# Designing a nanobody against a MazG domain

The target is the NTP pyrophosphohydrolase MazG putative catalytic core domain-containing protein from Actinomycetes.

Target sequence: MPDPEADWLDEVERLAAGAIARFPRHNEIFHLVSRLAEETGEVAQQVNHLEGMGLKRDRHGEPDVGDLTKEVLDVVRCAVTIAMHYGCVDDLRELTSQKLASYRREGWVN

Starting nanobody, numbered sequentially along the chain: QVQLQESGGGLVQAGGSLRLSCAASGRIIKIVYMGWYRQAPGKEREFVATIFDTGIIVYADSVKGRFTISRDNAKNTVYLQMNSLKPEDTAVYYCAAQILIPNPRNPSLIVSKLYWGQGTQVTVSS

Predicted complex (target, then binder):
């Protein structure tokens, strides 16, 4: 029955499901991997902009963590879409839980 | 090897109902999602409804509230219950499924492929 807490992975999955359902031919695995690479590059651009690594700051305007946040979400969505392509989102959820339990045993987290 | 077989199409009066079925057969490791798409003459194929292995269901706006997608996992079968049919629903309805199968070159590995059925005609008379 219920989901008393929002499951963020489920929310990301729902964001991805709409595009997959509507455009199944556009979700070939190699296109998904290419899209992931593109979105990772967008994150890099935002990090460079925030850290002042660009040659011309005025072209990019003022740095905005919100812009980075949008690109990070796009990376996560693309990665989850790849997991959905192979039907392993539940496995991803389980593996995350296993890793967290292991880190707790090792004292890396509380 | 993997085949999708639609059934349940036909001629129906406006306001009527039909139930489409699509059964997947062959060497199937897992069905990731199954869905329905339709193509009217002279138009591009459009999305109708999809159900994912995780239980997520997505509908096109034009069919929401009138059509219901469901599945029977034991039979590898998806259904589309179509109620309150309109002449605009006239189309060939295609089943599609994203399916994990054994890699033909190395059966200990897998591949994920998108399969399409041959389609079933739905005609809604005014």
């Amino acid at each position: 029955m219920p989901d008393p807490e929002a499951d963020w992975l489920d929310e990301v999955e729902r964001l991805a499901a709409g595009a997959i359902a509507r455009f199944p031919r556009h979700n070939e695995i190699f296109h998904l991997v290419s899209r992931l690479a593109e979105e990772t590059g967008e994150v890099a651009q935002q990090v460079n902009h925030l850290e002042g690594m660009g040659l011309k700051r005025d072209r990019h305007g003022e740095p905005d963590v919100g812009d980075l946040t949008k690109e990070v979400l796009d990376v996560v969505r693309c990665a989850v879409t790849i997991a959905m392509h192979y039907g392993c989102v539940d496995d991803l959820r389980e593996l995350t839980s296993q890793k967290l339990a292991s880190y707790r045993r090792e004292g890396w987290v509380n | 090897q993997v085949q999708l077989q639609e059934s349940g199409g036909g001629l129906v009066q406006a306001g009527g109902s039909l139930r489409l079925s699509c059964a997947a057969s062959g060497r199937i490791i897992k069905i990731v999602y199954m869905g329905w798409y339709r193509q009217a003459p002279g138009k591009e194929r459009e999305f109708v409804a999809t159900i994912f292995d995780t239980g997520i269901i997505v509908y096109a706006d034009s069919v929401k509230g009138r059509f219901t997608i469901s599945r029977d996992n034991a039979k590898n079968t998806v259904y589309l219950q179509m109620n309150s049919l309109k002449p605009e629903d006239t189309a060939v309805y295609y089943c599609a499924a994203q399916i994990l199968i054994p890699n033909p070159r190395n059966p200990s590995l897998i591949v994920s492929k998108l399969y399409w059925g041959q389609g079933t005609q739905v005609t809604v008379s005014s």

All structures and outcomes here are computed rather than measured, so real binding may differ.

## Candidate 1

The binder's V32 in CDR1 rests against target G87, while in CDR2, F52 meets target A17, I20 and M84 and D53 grazes G87. What happens with V32K, F52N and D53N?

The candidate ranks far lower than the starting design, which remains the baseline. No reliable binding pose emerges. Taking an aromatic ring from a hydrophobic patch is a plausible cause, though the substitutions cannot be separated.

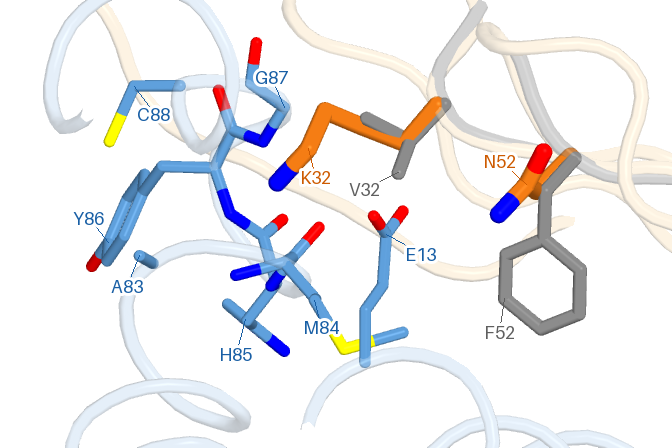
V32K and F52N are overlaid on the earlier pose near target M84 and G87, with old side chains gray, new ones orange and target residues blue. Throughout, dashed lines are the polar contacts of just the one model drawn; only those that persist from model to model count as bonds in the text.

## Candidate 2

In CDR2, T50 touches target A21, T54 hydrogen-bonds to target E13, and I56 lies against target E13 and R14. How do T50F, T54E and I56R fare?

They are predicted to weaken binding greatly. The binder cannot be placed with confidence. E54 may repel target E13, and the larger F50 and R56 may crowd the helix.

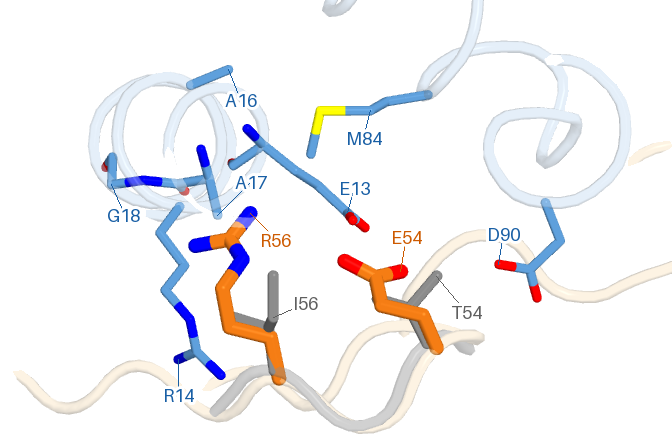
I56R and T54E are overlaid on the earlier pose near target E13, R14 and A17.

## Candidate 3

Binder T54 hydrogen-bonds to target E13, and the backbone of Y59 in CDR2 to target R22. S112 in CDR3 bonds to the target's H85 backbone and touches Y86. What follows from T54L, Y59W and S112R?

The result is far inferior by the score, with no dependable pose. Leucine cannot replace threonine's hydrogen bond, and arginine may be too long for position 112.

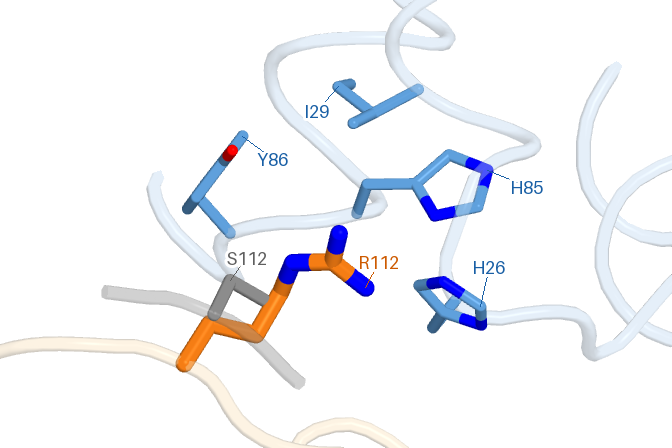
S112R is shown near target H26, I29, H85 and Y86.

## Candidate 4

Binder I56 contacts target E13 and R14, and L100 in CDR3 leans on target Y86. Where do I56E and L100Y leave the design?

It ranks far lower, and its placement becomes uncertain. A carboxylate beside target E13 could be unfavorable, as could the bulkier ring at position 100.

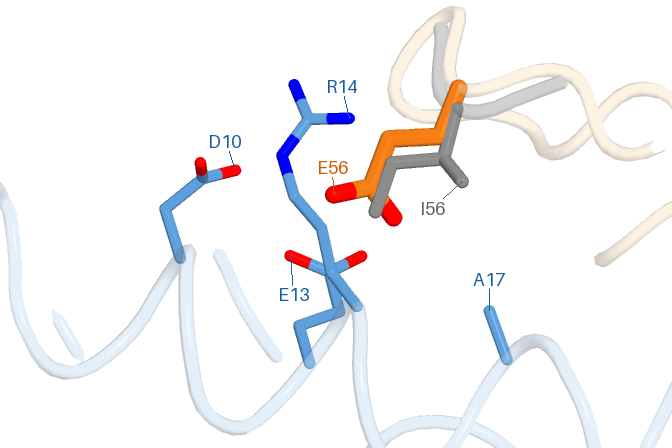
I56E is overlaid on the earlier pose near target D10, E13, R14 and A17.

## Candidate 5

K30 in CDR1 hydrogen-bonds to the backbone of target G87, which binder D53 only brushes. Binder I56 meets target E13 and R14. What do K30R, D53N and I56L do?

Together they are predicted to strengthen binding, and all three enter the baseline. R30 keeps the backbone bond and adds a salt bridge to target D91. N53 also bonds to the G87 backbone, L56 extends its contacts to target A17, and binder V32 now reaches target H85 and Y86. Unlike aspartate, asparagine can donate a hydrogen bond to a backbone carbonyl, which may account for part of the gain.

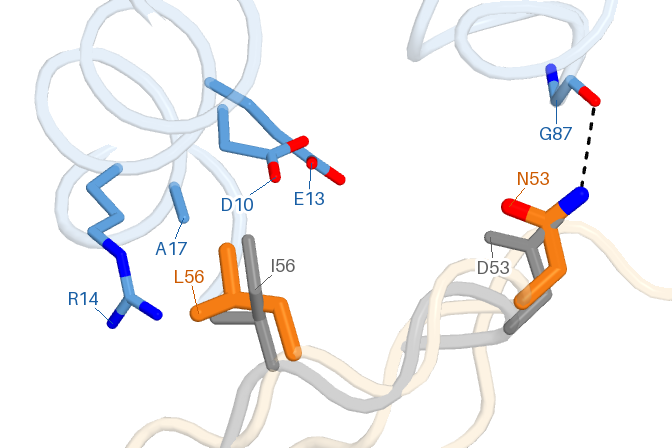
I56L and D53N are shown with target E13, R14, A17 and G87.

## Candidate 6

Binder N53 now sits against target G87 and bonds to its backbone. What is the effect of N53S alone?

This candidate ranks lower, so N53 stays. Serine makes no lasting target contact, and the salt bridge from binder R30 to target D91 is among the other losses. Serine is probably too short to reach G87.

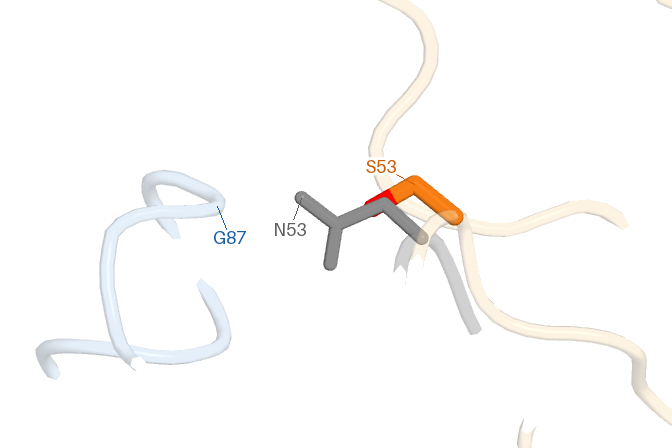
N53S is shown beside target G87.

## Candidate 7

Binder V32 touches target H85, Y86 and G87. T54 bonds to target E13 and touches V89, while Q98 in CDR3 just reaches target H85. How do V32L, T54E and Q98R compare with the baseline?

They are far inferior by the score and yield no trustworthy pose. As in candidate 2, E54 may repel target E13, but the other substitutions could contribute.

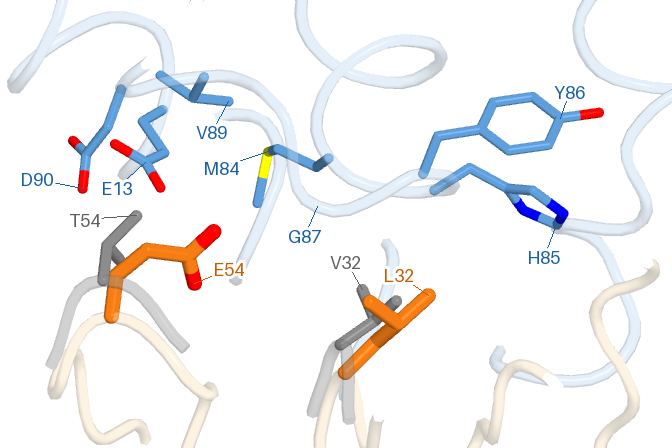
V32L and T54E are shown with target E13, H85, Y86, G87 and V89.

## Candidate 8

With binder V32 against target H85, Y86 and G87, and binder N53 bonded to G87, what comes of V32F and N53S?

Binding is predicted to weaken sharply, and no pose is well supported. N53S alone cost less, suggesting that phenylalanine adds a penalty, perhaps through crowding.

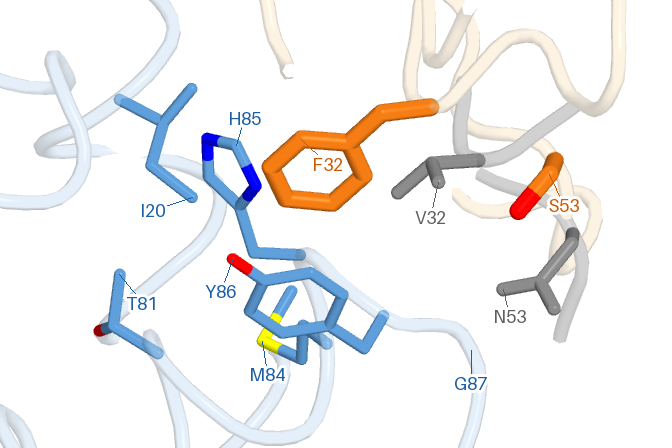
V32F and N53S are shown near target M84, H85, Y86 and G87.

## Candidate 9

Binder V32 still lies along target H85, Y86 and G87, and binder Q98 makes only glancing contact with H85. What happens with V32T and Q98R?

The pair ranks higher and is carried into the baseline. T32 keeps valine's contacts and hydrogen-bonds to the H85 backbone. R98 forms a salt bridge with target E28, bonds to the target's P24 backbone and lies against H85. Binder I110 gains contact with Y86, while S112 shifts its bond from the backbone of H85 to its side chain.

Threonine's compact shape and arginine's reach and charge could both help. Q98R also appeared in candidate 7, so that loss more likely came from its companions.

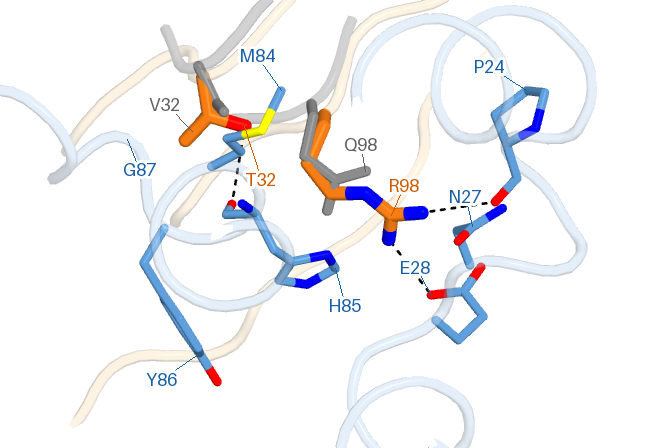
V32T and Q98R are shown with target P24, E28, H85, Y86 and G87.

## Candidate 10

L114 in CDR3 rests on target P24 and R25. How does L114R fare?

It ranks far lower. R114 keeps only the P24 contact, binder R98 loses its bond to P24, and binder T50 and V58 come away from target A21. A positive charge near target R25 may be repelled, unsettling the wider interface.

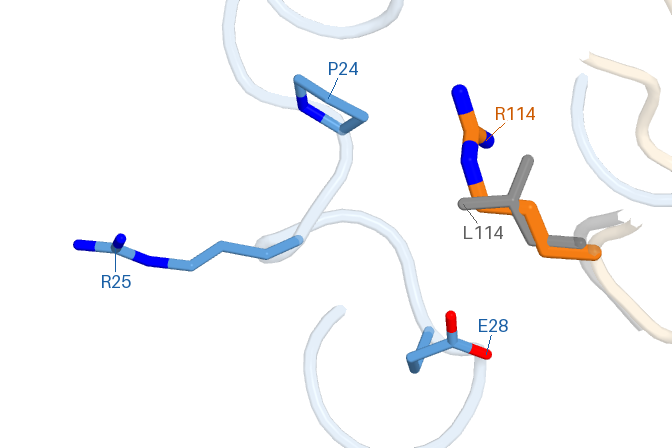
L114R is shown near target P24, R25 and E28.

## Candidate 11

Binder F52 covers target A17, I20 and M84, V58 in CDR2 meets target A17 and A21, and L114 meets target P24 and R25. What do F52T, V58W and L114K bring?

They are predicted to weaken binding greatly, leaving the pose unresolved. Each is suspect: threonine offers less hydrophobic surface, tryptophan may crowd the helix, and lysine again puts positive charge near target R25.

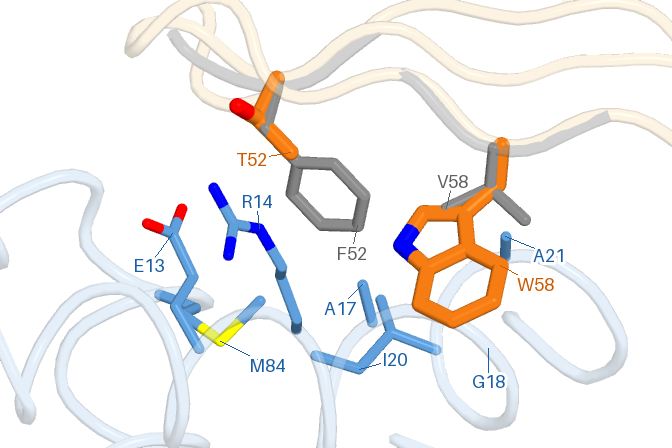
V58W and F52T are overlaid on the earlier pose near target A17, I20, A21 and M84.

## Candidate 12

Binder R98 engages target P24, E28 and H85. What is the result of R98A?

The candidate is inferior by the score. Alanine has no persistent target contact, and binder T32 and S112 lose their hydrogen bonds to H85. Arginine therefore seems to contribute directly and may also support the contacts around it.

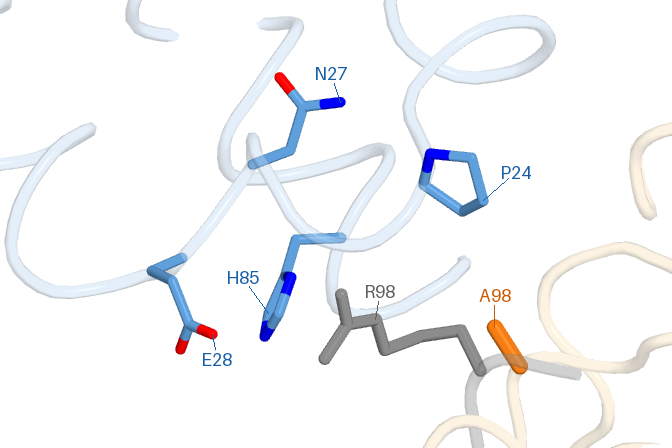
R98A is shown with target P24, N27, E28 and H85.

## Candidate 13

Binder T32 bonds to the target's H85 backbone and touches Y86 and G87. Binder T54 bonds to target E13 and touches V89. Where do T32F and T54R rank?

They rank far lower. R54 forms salt bridges with target E13 and D90 but approaches the positive target R93. F32 contacts target I20, M84 and H85, leaving Y86 and G87, while binder R30 and N53 lose backbone bonds to target Y86 and G87, respectively. Disruption around G87 may outweigh the new salt bridges.

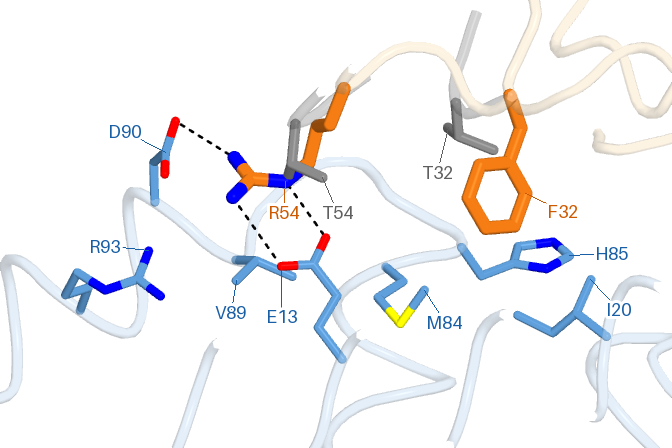
T54R and T32F are shown with target E13, I20, M84, H85, D90 and R93.

## Candidate 14

In CDR3, I110 touches target Y86 and S112 hydrogen-bonds to target H85. What follows from I110Y and S112T?

The ranking is essentially unchanged, and neither substitution is kept. Y110 makes no consistent target contact, while T112 retains the H85 bond and picks up Y86. The lost and gained contacts may offset each other.

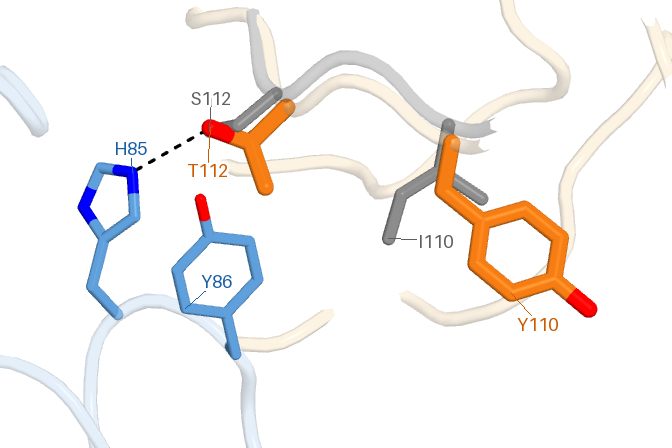
S112T and I110Y are shown with target H85 and Y86.

## Candidate 15

S108 in CDR3 has no sustained contact with the target. What does S108D do?

It comes out about level with the baseline, which is retained. D108 also stays clear of the target, probably explaining why its charge matters little. Binder I110 loses contact with target Y86 at no evident cost.

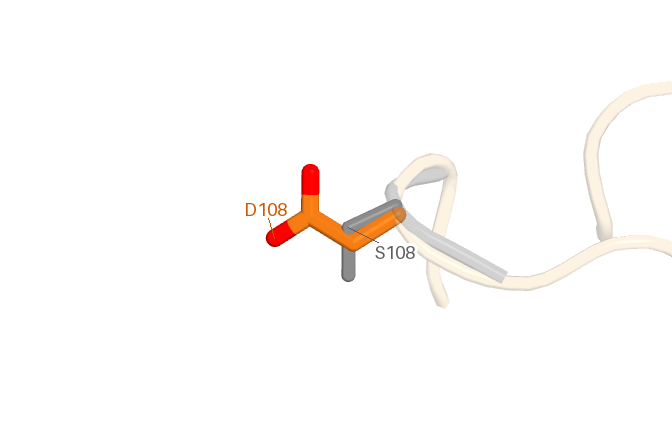
S108D is shown with no target residue close enough to draw.

## Candidate 16

Binder R98 pairs with target E28, bonds to the P24 backbone and lies against H85. How does R98L compare?

Leucine is predicted to weaken binding. It preserves the H85 contact but supplies neither polar interaction, and a new bond from binder Y33 to target N27 does not compensate. Together with R98A, this suggests that arginine's charged, hydrogen-bonding tip matters here.

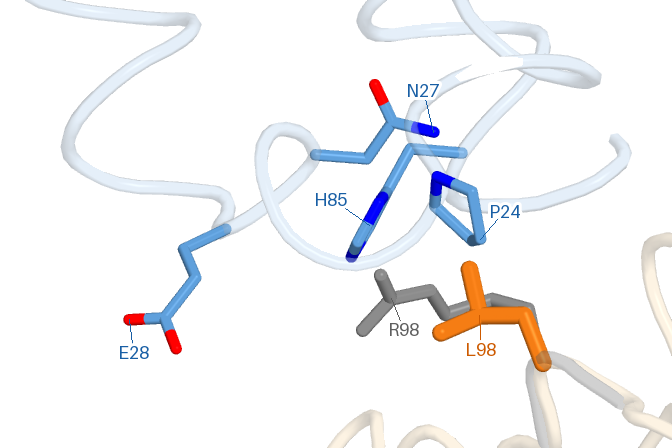
R98L is shown with target P24, N27, E28 and H85.

## Candidate 17

Binder T32 and N53 hydrogen-bond to the target backbone at H85 and G87, respectively. What happens with T32V and N53S?

The pair ranks lower. Valine keeps threonine's packing without its hydrogen bond, and serine only skims G87. Since N53S was unfavorable alone, this result does not establish that the bond from position 32 matters.

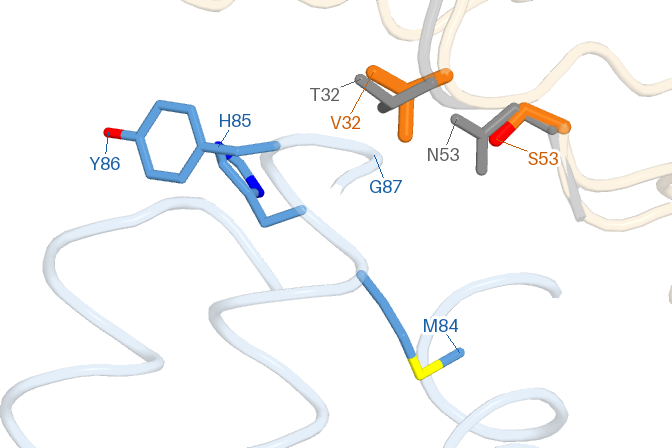
T32V and N53S are shown with target M84, H85, Y86 and G87.

## Candidate 18

Binder T32 fits against target H85, Y86 and G87 and bonds to the H85 backbone. What is the effect of T32P?

Proline is superior by the score and joins the baseline. It touches the same residues without the hydrogen bond. Binder Y33 gains a bond to target N27, while R30 loses one to the target's Y86 backbone. The contacts alone do not clearly explain the gain, but proline may hold CDR1 in a suitable shape.

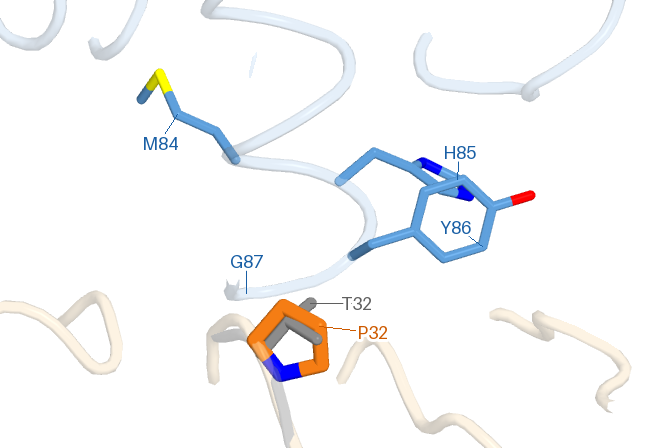
T32P is shown with target M84, H85, Y86 and G87.

## Candidate 19

Binder R30 and N53 bond to the target's G87 backbone, and R30 also pairs with target D91. Binder R98 engages target P24, N27, E28 and H85. How do R30K, N53S and R98Q fare?

Binding is predicted to weaken greatly, so the baseline stands. K30 keeps the G87 bond, S53 scarcely reaches G87, and Q98 contacts only H85, with a hydrogen bond. Losing both salt bridges along with backbone bonds probably explains the drop, though each substitution's share is unknown.

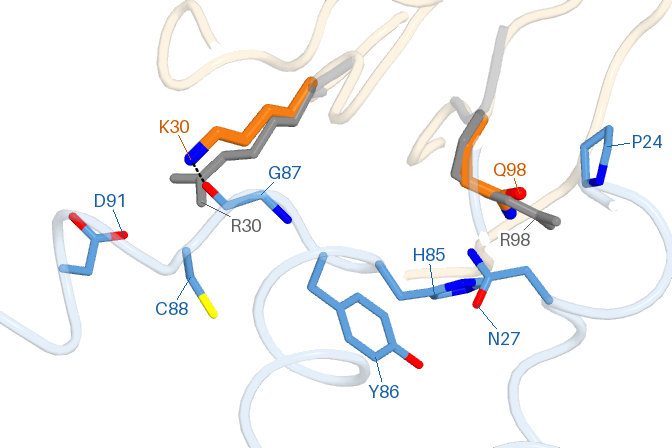
R30K and R98Q are shown near target P24, N27, H85, G87 and D91.

## The final design

Candidate 18 is the best overall. It carries K30R, V32P, D53N, I56L and Q98R, ranks far higher than the start, and has a confidently predicted interface.

Final sequence: QVQLQESGGGLVQAGGSLRLSCAASGRIIRIPYMGWYRQAPGKEREFVATIFNTGLIVYADSVKGRFTISRDNAKNTVYLQMNSLKPEDTAVYYCAARILIPNPRNPSLIVSKLYWGQGTQVTVSS

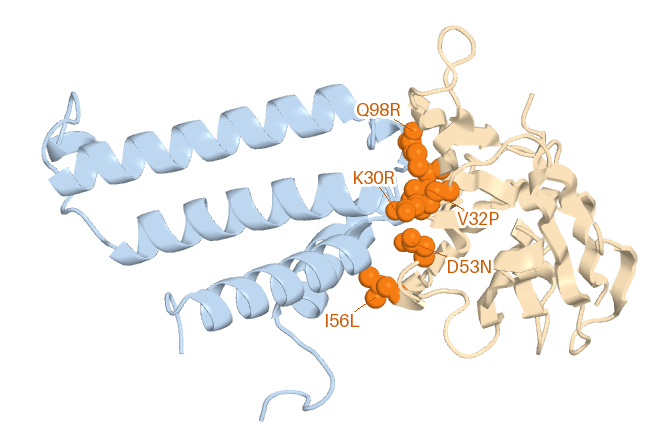
The final complex is shown with the target pale blue, the binder pale orange and side chains that differ from the start as orange spheres.

## What this target wants from a binder

Along the target helix from E13 to R22, the predictions favor a largely hydrophobic binder surface: aromatic F47, Y33 and F52, with the smaller T50, L56 and V58. Binder T54 supplies a neutral hydrogen-bond donor for target E13, framework Y37 bonds to the target's A21 backbone, and uncharged L114 suits target P24 and R25.

Around target H85 to G87, they favor a compact residue at binder position 32, with proline the best tried, and an asparagine at 53 that reaches the G87 backbone. Arginines at binder positions 30 and 98 reach target D91 and E28. Single substitutions support P32, N53 and R98, whereas R30 and L56 were only assessed alongside other changes.

The predictions argue against serine at binder position 53, alanine or leucine at 98, and positive charge at 114. Bulk at 32, charge at 54 or 56, and loss of the ring at 52 also look unfavorable, although that evidence comes from combined substitutions. The changes S108D and I110Y with S112T make little difference, so the priority is to preserve the hydrophobic surface and the polar contacts around it.